# Side-chain edits in a nanobody against a bacterial NAD(P)H-dependent oxidoreductase

Target sequence: MKITVLVGNPGAKSRTLALAQSLAEAIVSRLGLDDAAVQTIDLADHASELFDWGSATVSAFNTAVAGSDLVLVASPTYKAAYTGMLKAFLDRYDTNGLAGVIAIPVMTGGSPAHMLAPDTTLRPLLVELGASVPTRSLYVMTSQLDGMDAIFSQWLDANERALAGALRIPA

Starting nanobody sequence: QVQLQESGGGLVQAGGSLRLSCAASGSIFSSYPMGWYRQAPGKQRELVAVIFGRRTTYADSVKGRFTISRDNAKNTVYLQMDSLRPEDTAVYYCNAINISRRTPDYWGQGTQVTVSS

The site on the oxidoreductase comprised a helix face from A56 to G67, neighbouring strands bearing K2 and A37 to I41, nearby D45, and loops around D69 and G100. Initially, the nanobody's CDR2 lay across the helix and reached the loops, while CDR3 touched the helix, a strand and D45.

All structures and outcomes here are unverified predictions from a structural model, not measurements. Numbering is sequential along each chain, and edited positions always belong to the binder.

## T to N at position 57, I to L at position 97

Computed binding was essentially unchanged, and the starting design remained the current lead. In CDR2, T57 had hydrogen-bonded to target T63, whereas N57 only grazed target S59 and T63. In CDR3, leucine rested on target A60 just as the similarly sized isoleucine had.

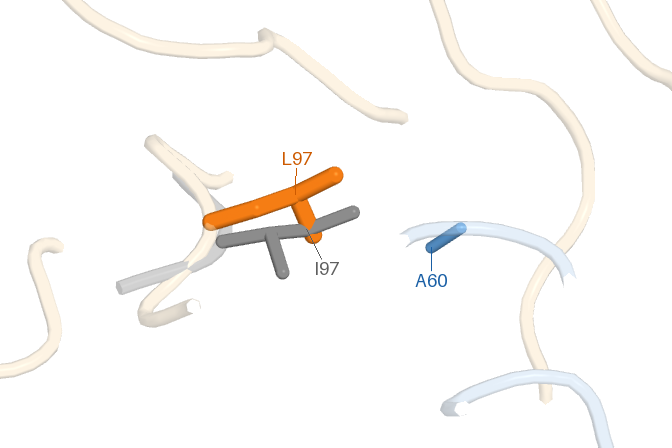
I to L at position 97 beside target A60, with the old side chain gray, the new one orange and target residues blue. Here and below, any dashes link polar atoms that lie close in one sampled model; only those that persist from model to model count as bonds in the text.

## S to T at position 31, R to N at position 55

Predicted affinity was lower, and the candidate could not be placed reliably. S31 in CDR1 had only brushed the target, but R55 in CDR2 had hydrogen-bonded to the backbone of target A66, G97 and A99. Asparagine may have suited that spot poorly, although the two edits were not separated.

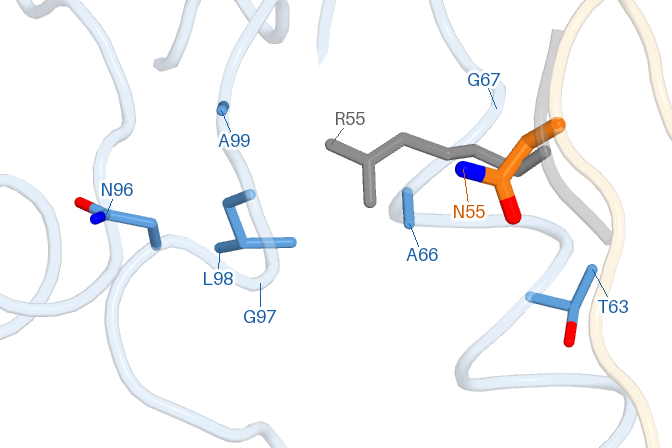
R to N at position 55, near target A66, G67, G97 and A99.

## S to W at position 31, T to N at position 57

Computed binding went down, with no dependable pose. Since N57 had been tolerated earlier, suspicion fell on tryptophan, perhaps too bulky where serine had skimmed target A37 and Q39.

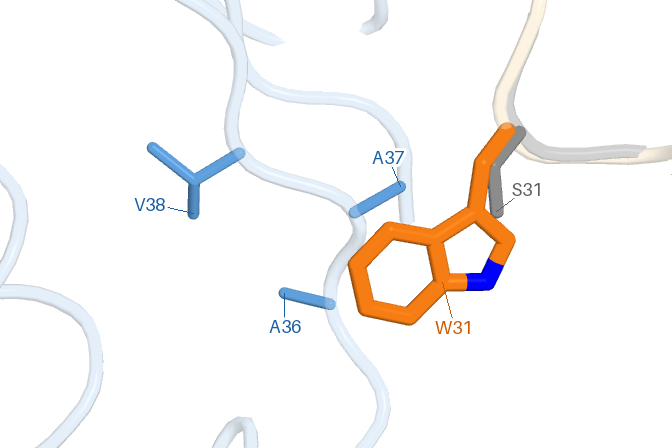
S to W at position 31, beside target A36, A37 and V38.

## F to I at position 52, T to N at position 57

This pair lowered predicted affinity. F52 in CDR2 had bridged strands and helix by contacting target K2, Q39, A64 and G67. The new pose was uncertain, but branched isoleucine probably could not replace that broad ring.

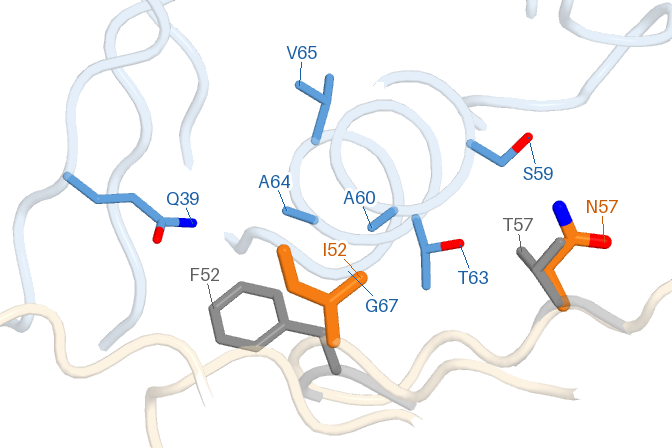
F to I at position 52 and T to N at position 57, overlaid on the earlier pose near target Q39, T63, A64 and G67.

## R to A at position 55, T to E at position 103

Computed binding went up, and both edits entered the current lead. A55 kept contact with target A66 but gave up arginine's backbone hydrogen bonds, and binder R54 lost its salt bridge to target D69. Position 103 in CDR3 made no consistent contact before or after. The contacts therefore did not explain the gain.

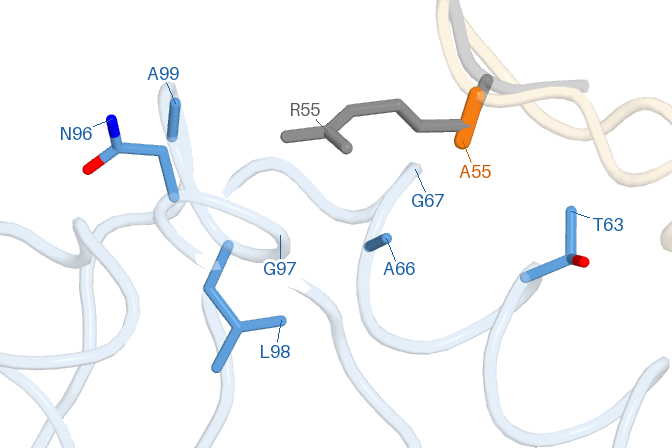
R to A at position 55, near target A66, G67, G97 and A99.

## A to V at position 55, R to H at position 101

Predicted affinity was much lower, and no reliable pose emerged. R101 in CDR3 had formed a salt bridge with target D45, which the shorter, mostly neutral histidine would struggle to keep. Valine may also have crowded target A66, where alanine had fitted.

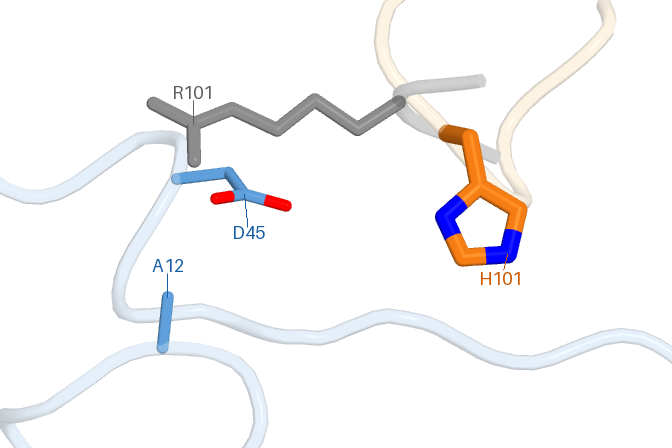
R to H at position 101, near target A12 and D45.

## T to N at position 57, R to Y at position 101

Computed binding held steady, and neither edit was kept. N57 again lost the hydrogen bond to target T63. Y101 gave up the salt bridge but still lay against target D45 and hydrogen-bonded to target K13, suggesting that other contacts could substitute for the charge.

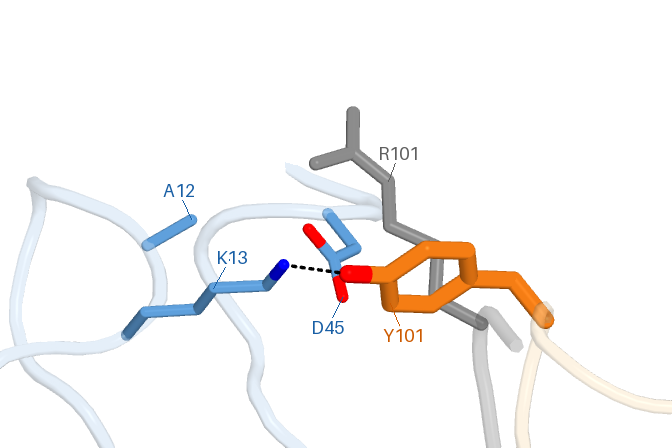
R to Y at position 101, near target A12, K13 and D45.

## P to N at position 33, R to W at position 102

Computed binding dropped sharply, leaving the pose unresolved. P33 in CDR1 had rested on target A64, a nonpolar contact probably ill suited to asparagine. Replacing R102 in CDR3 removed a positive charge near target K13, but any relief of repulsion was evidently outweighed.

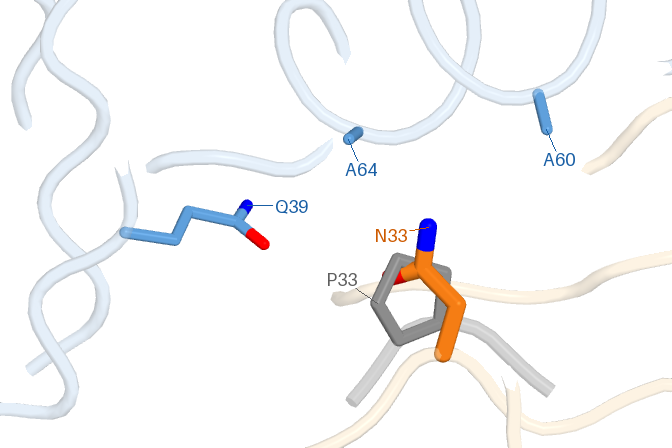
P to N at position 33, near target Q39, A60 and A64.

## S to D at position 31, F to Y at position 52

Predicted affinity was higher, making this candidate the current lead. D31 settled against target A37, which serine had only brushed. Y52 preserved the ring's contacts with target K2, T63, A64 and G67 while adding a hydroxyl. Either edit could have supplied the gain.

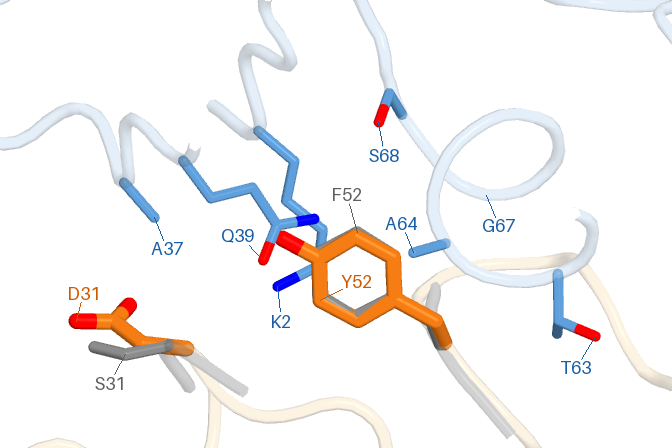
F to Y at position 52 and S to D at position 31, near target K2, A37, Q39 and A64.

## P to Y at position 33, R to W at position 102

A large fall in computed binding followed, with no trustworthy pose. Tyrosine may have been too large where proline had lightly touched target Q39 and A64. However, W102 had now appeared in two steep declines and was also a plausible cause.

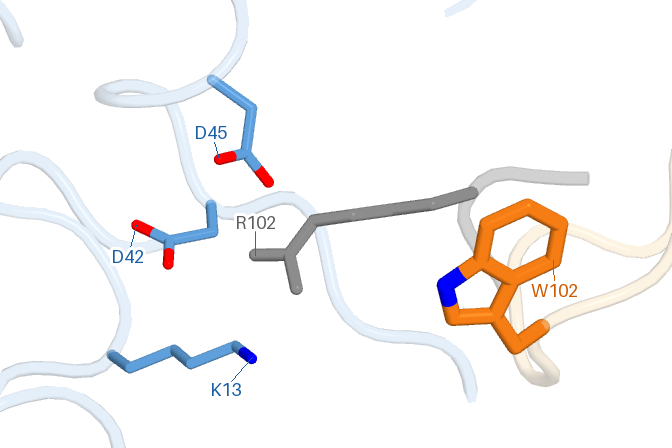
R to W at position 102, overlaid on the earlier pose near target K13, D42 and D45.

## D to T at position 31, Y to F at position 52, G to D at position 53, I to V at position 97

Predicted affinity was far lower. T31 lost contact with target A37 and F52 with target G67, while V97 still met target A60. D53 in CDR2, like glycine, only skimmed target K2 and G67. Binder L47 and V50 also lost contacts with target A56 and A60, respectively. Replacing a flexible glycine may have shifted CDR2, though no edit was isolated.

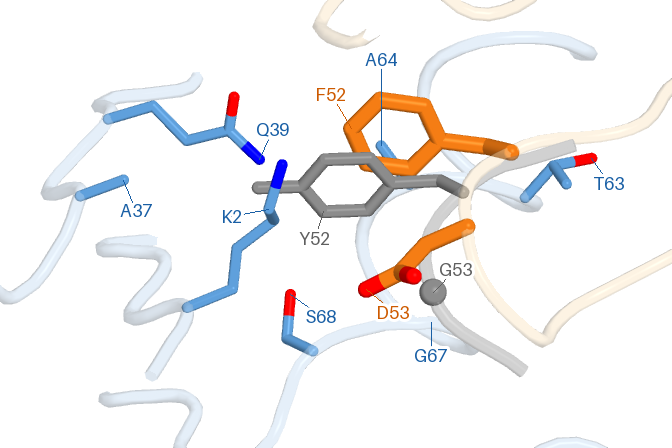
Y to F at position 52 and G to D at position 53, near target K2, T63, A64 and G67.

## Y to L at position 32, P to I at position 33, I to L at position 99, S to L at position 100

Computed binding rose greatly, and all four edits passed into the current lead. I33 pressed against target A64, which proline had been only grazing. In CDR3, L99 retained isoleucine's contacts with target Q39, I41 and F61, and L100 covered target A37, V38 and Q39, where serine had made no lasting contact. Position 32 stayed out of the interface.

Binder Y52 gained a hydrogen bond to target Q39, while D31 and I97 loosened from target A37 and A60. Broader nonpolar coverage of strand and helix plausibly explained the combined gain.

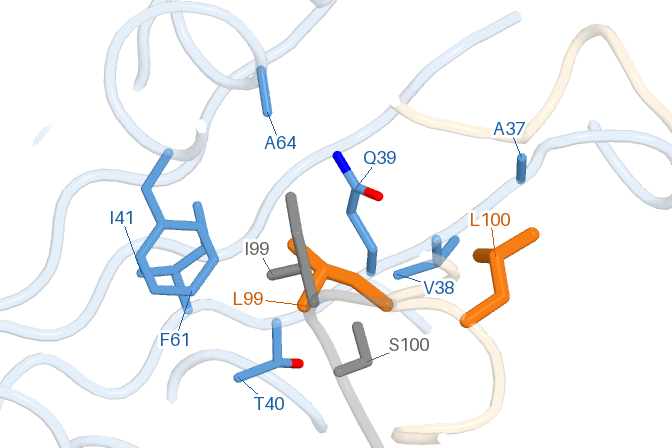
I to L at position 99 and S to L at position 100, against target A37 to I41 and F61.

## S to G at position 30, V to F at position 50

Predicted affinity was higher, and the current lead took both edits. Position 30 in CDR1 kept its hydrogen bond to target K2, which used the binder's backbone and needed no side chain. In CDR2, F50 extended valine's contacts with target A60 and T63 to S59, and binder I33 now reached target A60 too. The larger ring probably covered this helix of small side chains more fully.

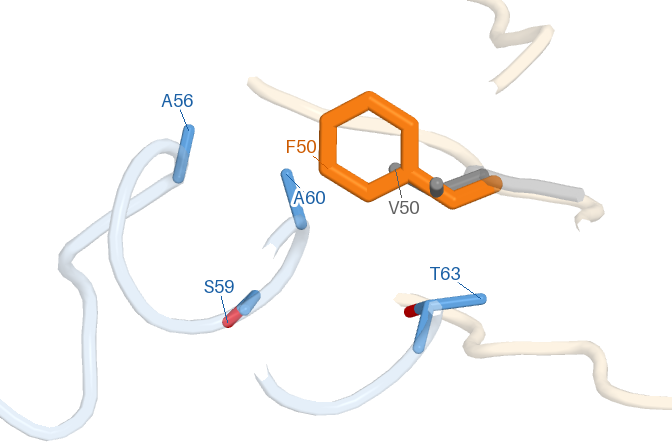
V to F at position 50, near target A56, S59, A60 and T63.

## Y to K at position 52, L to G at position 99

Computed binding went down steeply, and the candidate had no credible placement. Lysine removed the ring and hydroxyl that had engaged the helix and target Q39, and may have repelled target K2. Glycine left no side chain to cover target I41 and F61.

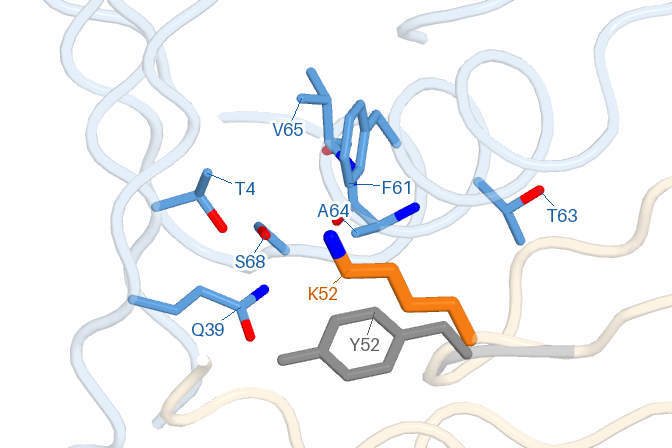
Y to K at position 52, overlaid on the earlier pose near target Q39, T63 and A64.

## Y to H at position 52, I to Y at position 97

This candidate had much lower predicted affinity and an uncertain pose. Histidine's smaller, more polar ring may not have reproduced tyrosine's span from target Q39 to G67. Alternatively, Y97 may have crowded target A60, which isoleucine had touched lightly.

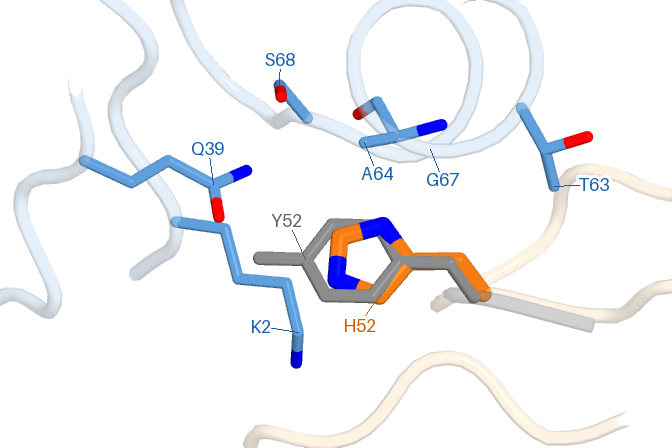
Y to H at position 52, near target K2, Q39, A64 and G67.

## Final design and target preferences

The best design was the candidate that introduced G30 and F50, with predicted affinity far above the start. It also carried D31, L32, I33, Y52, A55, L99, L100 and E103.

Final sequence: QVQLQESGGGLVQAGGSLRLSCAASGSIFGDLIMGWYRQAPGKQRELVAFIYGRATTYADSVKGRFTISRDNAKNTVYLQMDSLRPEDTAVYYCNAINLLRREPDYWGQGTQVTVSS

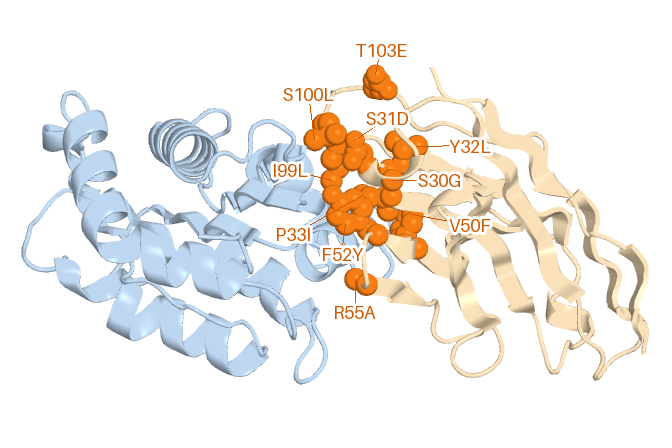
The final complex, with the target pale blue, the binder pale orange and side chains that differ from the start as orange spheres.

The predictions favored broad nonpolar coverage of the target's helix and adjoining strand. On the binder, this meant phenylalanine at 50, a tyrosine or phenylalanine ring at 52, and aliphatic side chains at 33, 99 and 100, with framework Y37 and L47 against target A56. Alanine sufficed at 55.

Polar contacts bordered this patch in the final model: binder G30 with target K2, Y52 with target Q39, T57 with target T63, R54 with target D69 and nearby backbone, and R102 with target D45. The T57 hydrogen bond appeared dispensable.

The predictions disfavored candidates with isoleucine, lysine or histidine at 52, aspartate at 53, asparagine or valine at 55, glycine at 99, histidine at 101, asparagine at 33, or bulky aromatics at 31, 33, 97 or 102. Each came with other edits, so these individual cautions remain inferences.